Ranked variants of a minibinder against a PTS EIIA type-4 domain protein

A phenylalanine, set on a helix next to an isoleucine, is the most distinctive residue of this site on the PTS EIIA type-4 domain-containing protein from Lactobacillaceae. Together with nearby leucines it forms a hydrophobic patch, bordered by glutamates and a short loop. The binder is an 86-residue helical minibinder. All structures and binding outcomes described here come from computational prediction, and none has been measured.

Target sequence: MVKIIISGHGEISTGIMSAVKMIFGENEDVVAVPFTKGEGLEDIKKHYGEVLKKYPAGSQFLFLVDLFGGSPYNAAIQLAYGNKNIDIVTGVNLPMVLEALGMAQVSSLDEIIEHLKETNLESFKVFSEQTKKLAGKEDNEEDDLL

Starting binder: SEISRVVAALARRAGLPEKSARELTEEDLKRVYRQDRAAVRDFFASLARVNPKFRPIAFLFKLSGNSKKKIRRVKELGVKLIHKLA

Predicted structure:
Amino acid sequence: MVKIIISGHGEISTGIMSAVKMIFGENEDVVAVPFTKGEGLEDIKKHYGEVLKKYPAGSQFLFLVDLFGGSPYNAAIQLAYGNKNIDIVTGVNLPMVLEALGMAQVSSLDEIIEHLKETNLESFKVFSEQTKKLAGKEDNEEDDLL
Amino acid sequence: SEISRVVAALARRAGLPEKSARELTEEDLKRVYRQDRAAVRDFFASLARVNPKFRPIAFLFKLSGNSKKKIRRVKELGVKLIHKLA
Repeated sequence: MVKIIISGHGEISTGIMSAVKMIFGENEDVVAVPFTKGEGLEDIKKHYGEVLKKYPAGSQFLFLVDLFGGSPYNAAIQLAYGNKNIDIVTGVNLPMVLEALGMAQVSSLDEIIEHLKETNLESFKVFSEQTKKLAGKEDNEEDDLL
Repeated sequence: SEISRVVAALARRAGLPEKSARELTEEDLKRVYRQDRAAVRDFFASLARVNPKFRPIAFLFKLSGNSKKKIRRVKELGVKLIHKLA
């Protein structure tokens, strides 16, 4: 089982969490840790520690943070360094969180991260490009043994 | 269990042999999906009603515009969770 920690500047994490709660209700596998004005690296690192200590030793954590190289990321690095039970993905958005929650109960950190790479590519869509695909697309019955 | 009752209802609707939750396979869901996509959607919705841990999977399955690869993955995740919780 993997626990999801959403973090980022301002209300990014709480805003995404608000959408998660609207869609799923309360979910024990996800928590938001905001990085707000007046806080530094040590403040958010302390907040991360408070979350991690609620779980048994050997629990796995996936940090979904806003910016590569920002304080939420740099604080998470200090926890993840040398610890295979913790990993970090940047550029968090609602699709990533929803997909990670779909996998959290039954997938490893590595499996979730590999899937999120695909999610990030697929979630970026341009309406005009979708319209062209529909106009020119034809279903192939042989490739959909789903 | 409640999960087993939902699995049994799917099997009856789909014409599958009676199955416990632990006996349901990815191939079973793939077979049902080919014949009756709504049965699989309703199945995941029913699982989410009896156990909140299924809510993410049920939501991901019903999103419009899902690729065939994503639908296959969500079915696989659903079976894994059924086996874990059964």

In the starting design, binder helix 4 lays P56, F59 and L60 against the patch formed by target I23, F24, L98 and L101. Binder helix 5 runs from the target's acidic E99 and E118, past H115 and M103, to the loop at Q105 and V106. Helix 2 and the start of helix 5 also meet the target's C-terminal tail. Each step makes one replacement in the best design so far and is judged against that design.

1. K30R, in binder helix 2, gives neither a better nor a poorer predicted binder. The lysine rests against target L145 and L146 at the end of the tail, whereas the arginine only grazes D144. Chain ends are often mobile, which may be why giving up this packing costs so little. K30 stays.

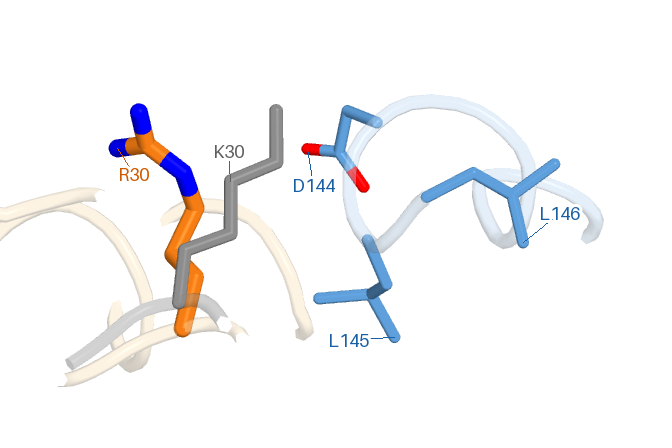
K30R near target D144, L145 and L146, with the old side chain in gray, the new one in orange and target residues in blue. These views use one predicted model apiece and draw its polar contacts as dashes; a bond that most other predictions lack is treated as absent in the text.

2. K69N, in helix 5, yields a comparable predicted binder. The lysine lies along target E118 and forms a salt bridge with it, while the shorter, neutral asparagine finds no steady partner. Binder K70 switches its salt bridge from target E99 to E122, so a neighbouring charge may be compensating. The replacement is not carried forward.

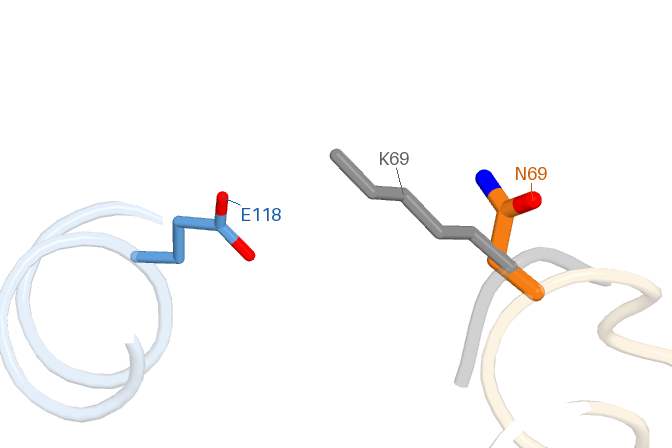
K69N beside target E118.

3. K84M, near the end of helix 5, makes a poorer predicted binder. The lysine hydrogen bonds to target Q105, including its backbone. Methionine has similar reach and still lies against Q105, but its side chain cannot donate a hydrogen bond, which probably matters here. Binder L60, K68 and K69 also lose packing against target L98, L146 and E118, respectively. K84 is retained.

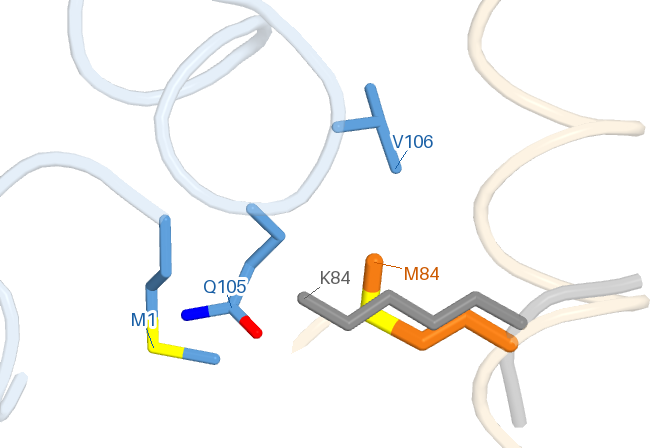
K84M with target M1, Q105 and V106.

4. With K70R, in helix 5, the design is about as good a predicted binder as before. Both side chains form a salt bridge with target E99, so the carboxylate seems to accept either kind of positive group. The lysine remains.

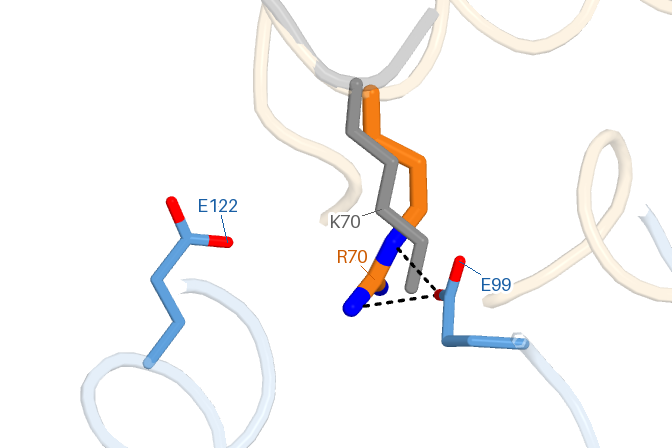
K70R with target E99 and E122.

5. K69R produces an equivalent predicted binder. The arginine keeps the salt bridge to target E118 and also reaches E122, but binder K70 loses its pairing with target E99. Since asparagine is tolerated here too, the precise arrangement of charges on this acidic edge appears to matter little. K69 stays.

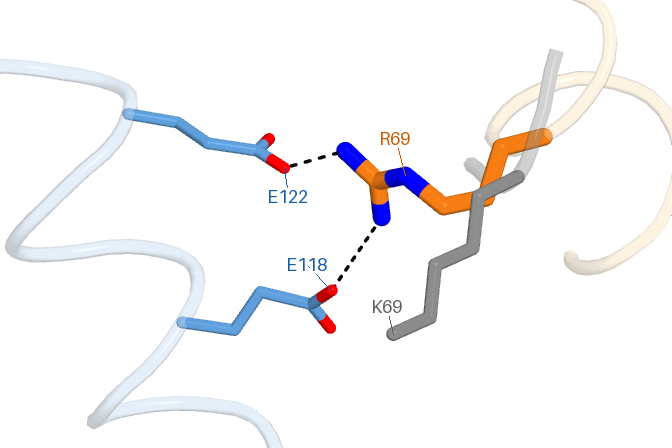
K69R with target E118 and E122.

6. R55Q, in helix 4, leaves the design a similar predicted binder. The arginine leans on target F24 and hydrogen bonds to its backbone, while glutamine keeps only the packing. That hydrogen bond therefore looks dispensable in this setting. The best design so far keeps R55.

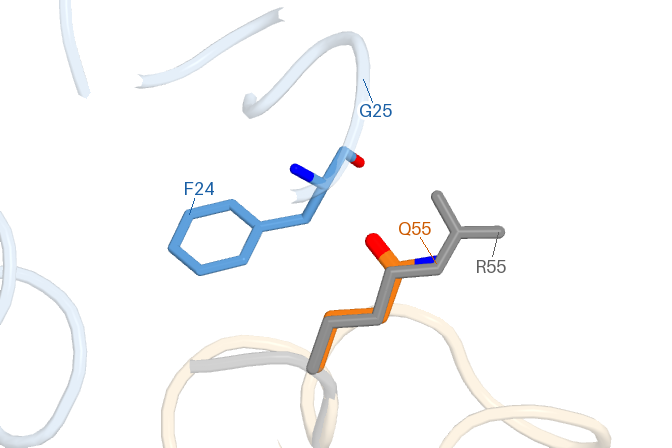
R55Q beside target F24 and G25.

7. K84Y results in a poorer predicted binder. The lysine's hydrogen bonds to target Q105 give way to a tyrosine whose placement is too uncertain to interpret. Taken with the methionine variant, this suggests that the target loop prefers a flexible, charged donor to a bulky or nonpolar side chain. K84 is kept.

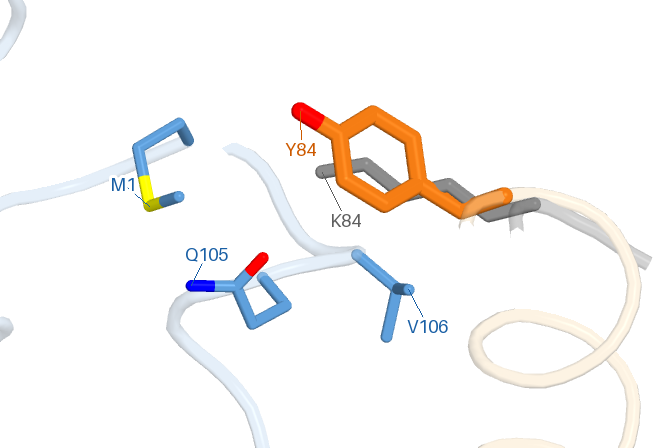
K84Y with target M1, Q105 and V106.

8. L60M, in helix 4, is on a par with the best design so far as a predicted binder. Leucine sits against target L98 and E99, and methionine makes only glancing contact with those residues and G102. A flexible hydrophobic chain of similar size seems adequate despite the looser fit. L60 remains.

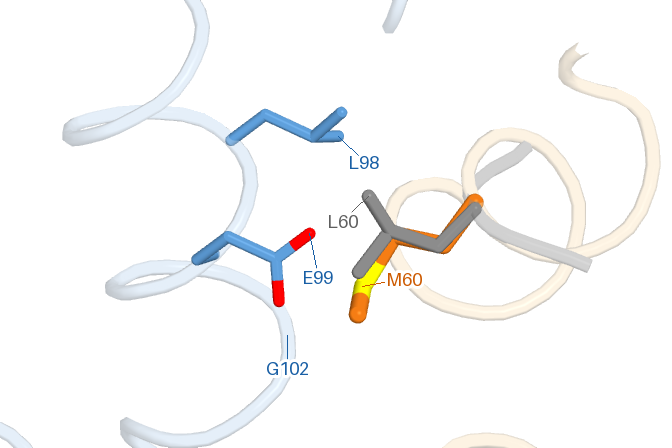
L60M with target L98, E99 and G102.

9. K75F, in helix 5, gives a better predicted binder. Lysine and phenylalanine alike only brush target L146. Elsewhere, binder R73 gains packing on target M103, while binder L60 and K69 lose packing on target L98 and E118, and binder K70 loses its salt bridge to target E99. These contacts do not explain the improvement, though an effect on how the binder's own helices settle is possible. F75 is carried forward.

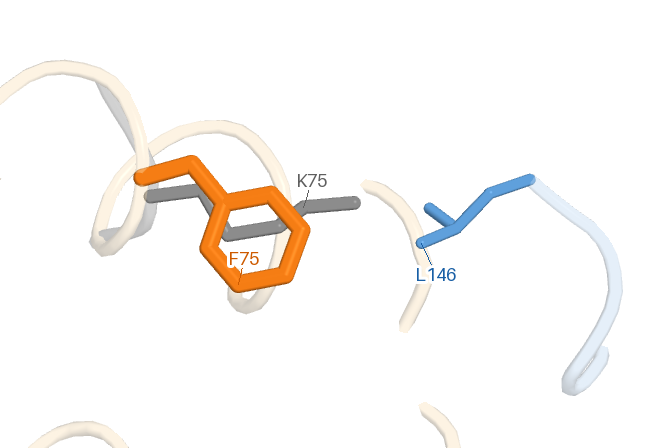
K75F near target L146.

10. F59G, in helix 4, makes the design a better predicted binder. The phenylalanine covers target I23, F24 and L98, whereas glycine, with no side chain, scarcely reaches F24. Binder L60 now packs against target F24 and L98. Binder R55 leaves F24 for a hydrogen bond to the backbone of target E26, and binder K53 loses a salt bridge to target E28. Glycine usually destabilizes a helix, so a plausible reading is that the ring is too bulky here and its removal lets the leucine seat on the patch. G59 joins F75 in the best design so far.

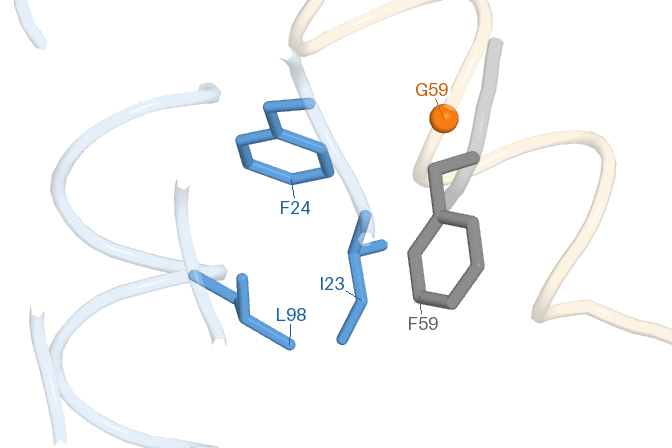
F59G with target I23, F24 and L98.

11. R5E, in helix 1, gives a predicted binder of much the same standing. Neither residue has a lasting contact with the target, which probably explains why even a charge reversal passes unnoticed. R5 stays.

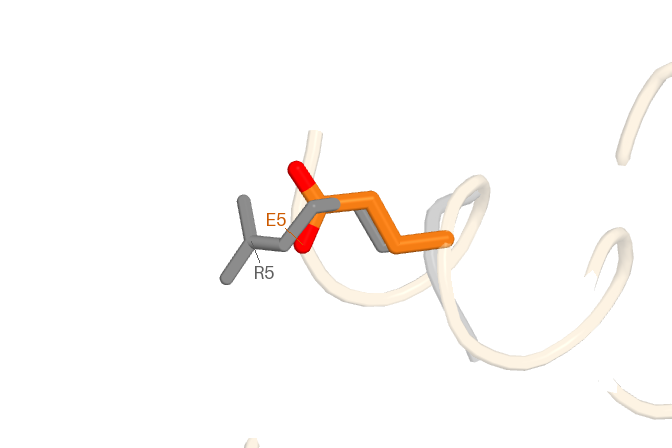
R5E, with no target residue close enough to be drawn.

12. After R73Q, in helix 5, the design is no better and no poorer a predicted binder. The arginine forms a salt bridge with target E99, lies against M103 and H115, and hydrogen bonds to H115. Glutamine retains only the hydrogen bond, so a positive charge does not seem necessary here. The replacement is not kept.

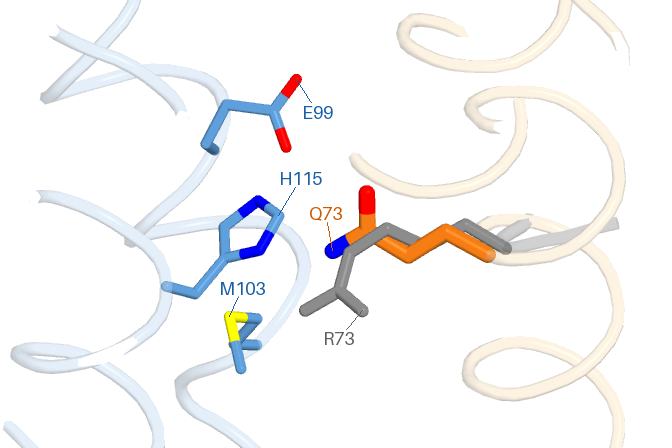
R73Q with target E99, M103 and H115.

13. R73H yields a better predicted binder. Histidine gives up the arginine's salt bridge and hydrogen bond but preserves the packing against target M103 and H115, which glutamine lacks. Binder L77 gains contact with target G102, while binder L63 eases off target I23. A compact ring may supply that packing with less flexibility to lose than arginine, and may let helix 5 sit more snugly. H73 is carried forward with G59 and F75.

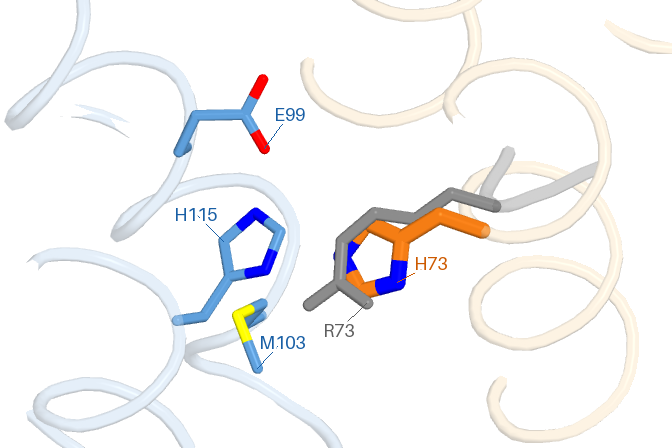
R73H with target E99, M103 and H115.

14. K80I, in helix 5, produces a poorer predicted binder. Both side chains rest on target V106. Binder L77 shifts from target G102 to V106, and binder Y33 and H73 gain contacts with target L146 and E99, so the contacts offer no clear cause. A branched, nonpolar residue may suit this loop edge less well than a long chain with a charged tip. K80 is retained.

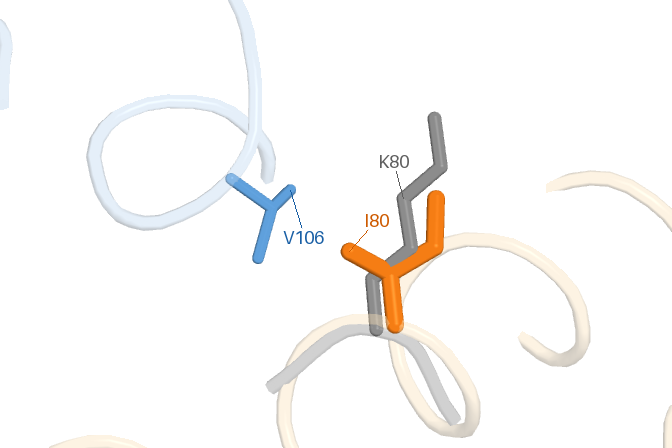
K80I beside target V106.

15. K80R makes an equally good predicted binder, or nearly so. Arginine preserves the lysine's packing on target V106 and adds a salt bridge to E111, without evident benefit. This fits the idea that the position prefers a long, basic side chain of either kind. The lysine stays.

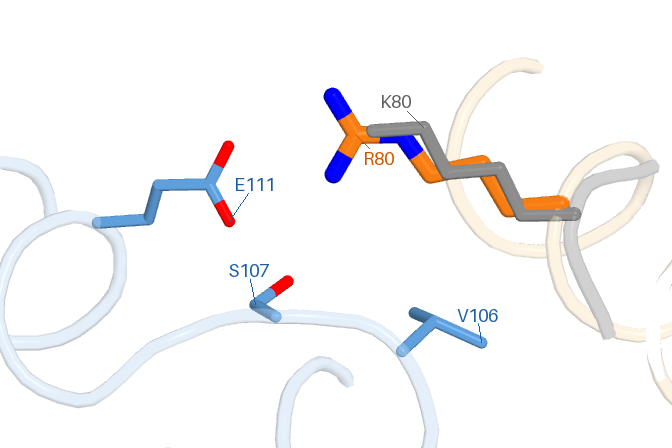
K80R with target V106, S107 and E111.

16. With L60V, the design becomes a poorer predicted binder. Leucine at this stage packs against target F24 and L98, while valine only skims them, along with E99 and G102. Binder L77 also loses its contact with target G102. Valine is shorter and less favorable in a helix than leucine or the methionine tolerated earlier, and either property could be responsible, although methionine was tested with binder F59 still present. L60 is kept.

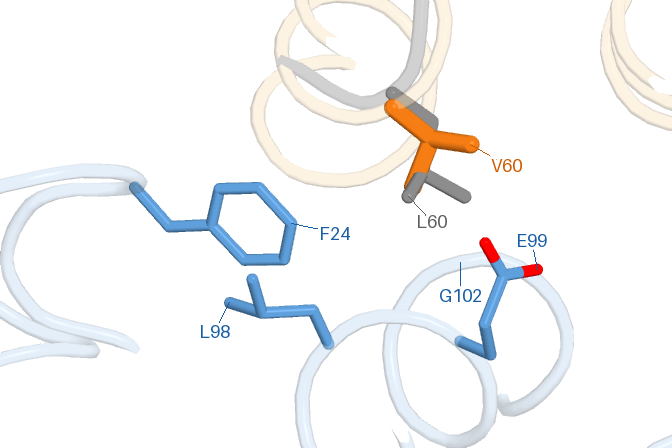
L60V with target F24, L98, E99 and G102.

17. L63Q, in helix 4, gives a poorer predicted binder. The leucine lightly touches target I23 and L98, and the glutamine just reaches I23. New contacts from binder K68 to target D143 and from binder H73 to target H115 do not make up the difference. The likely cost is a polar amide placed beside a hydrophobic patch that offers it no hydrogen bond. L63 remains.

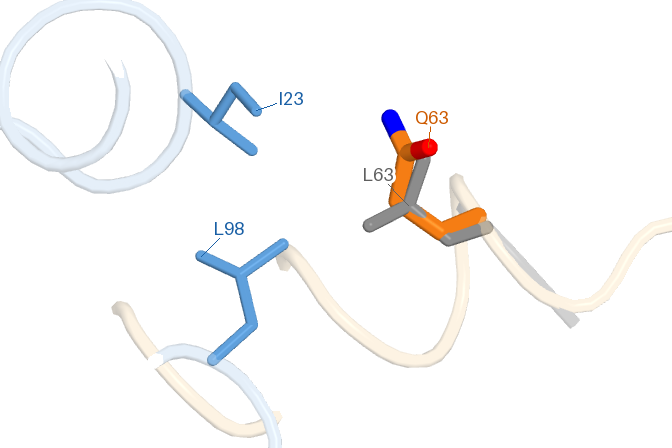
L63Q with target I23 and L98.

18. L63M results in a comparable predicted binder. Methionine packs against target L98, where leucine makes only light contact, and binder K68 and R72 pick up contacts with target L145 in the tail. Set beside glutamine, this suggests that nonpolar character matters more here than exact shape. The replacement is not adopted.

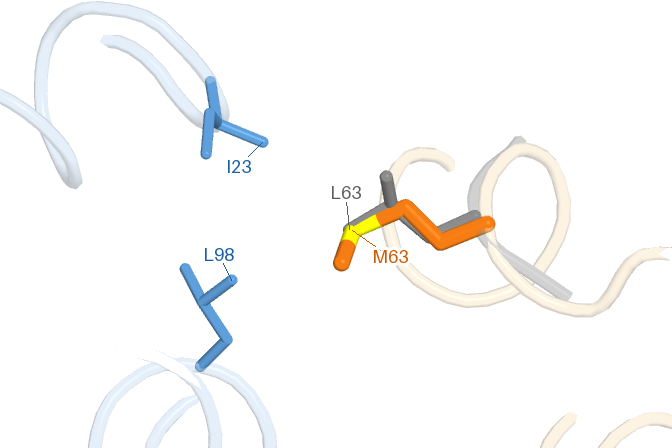
L63M with target I23 and L98.

The best design of the series comes from step 13 and carries F59G/R73H/K75F. It is a far better predicted binder than the starting design, and its interface is modelled with confidence.

Final binder: SEISRVVAALARRAGLPEKSARELTEEDLKRVYRQDRAAVRDFFASLARVNPKFRPIAGLFKLSGNSKKKIRHVFELGVKLIHKLA

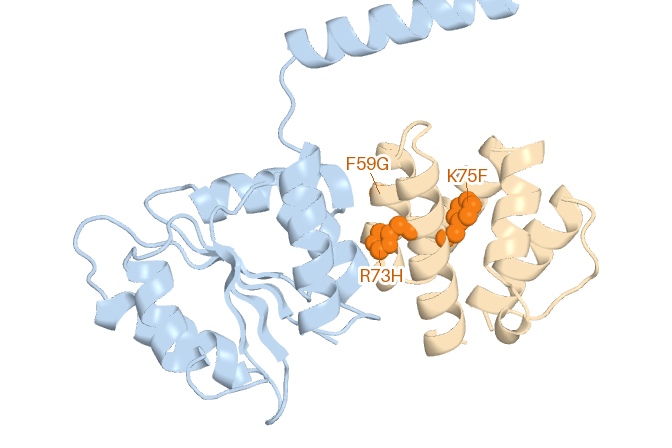
The whole final complex, with the target in pale blue, the binder in pale orange and the side chains that differ from the start as orange spheres.

On the target's hydrophobic patch, the predictions favor medium-sized nonpolar side chains with room to settle. Binder P56 meets target F24 and L101, and binder L60 meets F24 and L98, flanked by binder K53 and R55, which reach target E28 and the E26 backbone. Position 59 does better with glycine than with phenylalanine, position 60 does better with leucine than with valine, and position 63 accepts leucine or methionine but fares poorly with glutamine.

Along helix 5, the predictions favor histidine at 73 against target M103 and H115, with binder L77 and L81 covering target G102, M103, Q105 and V106. They also favor a long basic residue at 80 and a lysine at 84 that hydrogen bonds to the target's Q105 backbone, so isoleucine at 80 and methionine or tyrosine at 84 are best avoided. Phenylalanine is preferred to lysine at 75, for reasons the contacts leave open. Extra salt bridges to the surrounding glutamates and extra contacts with the target's tail bring no clear predicted gain.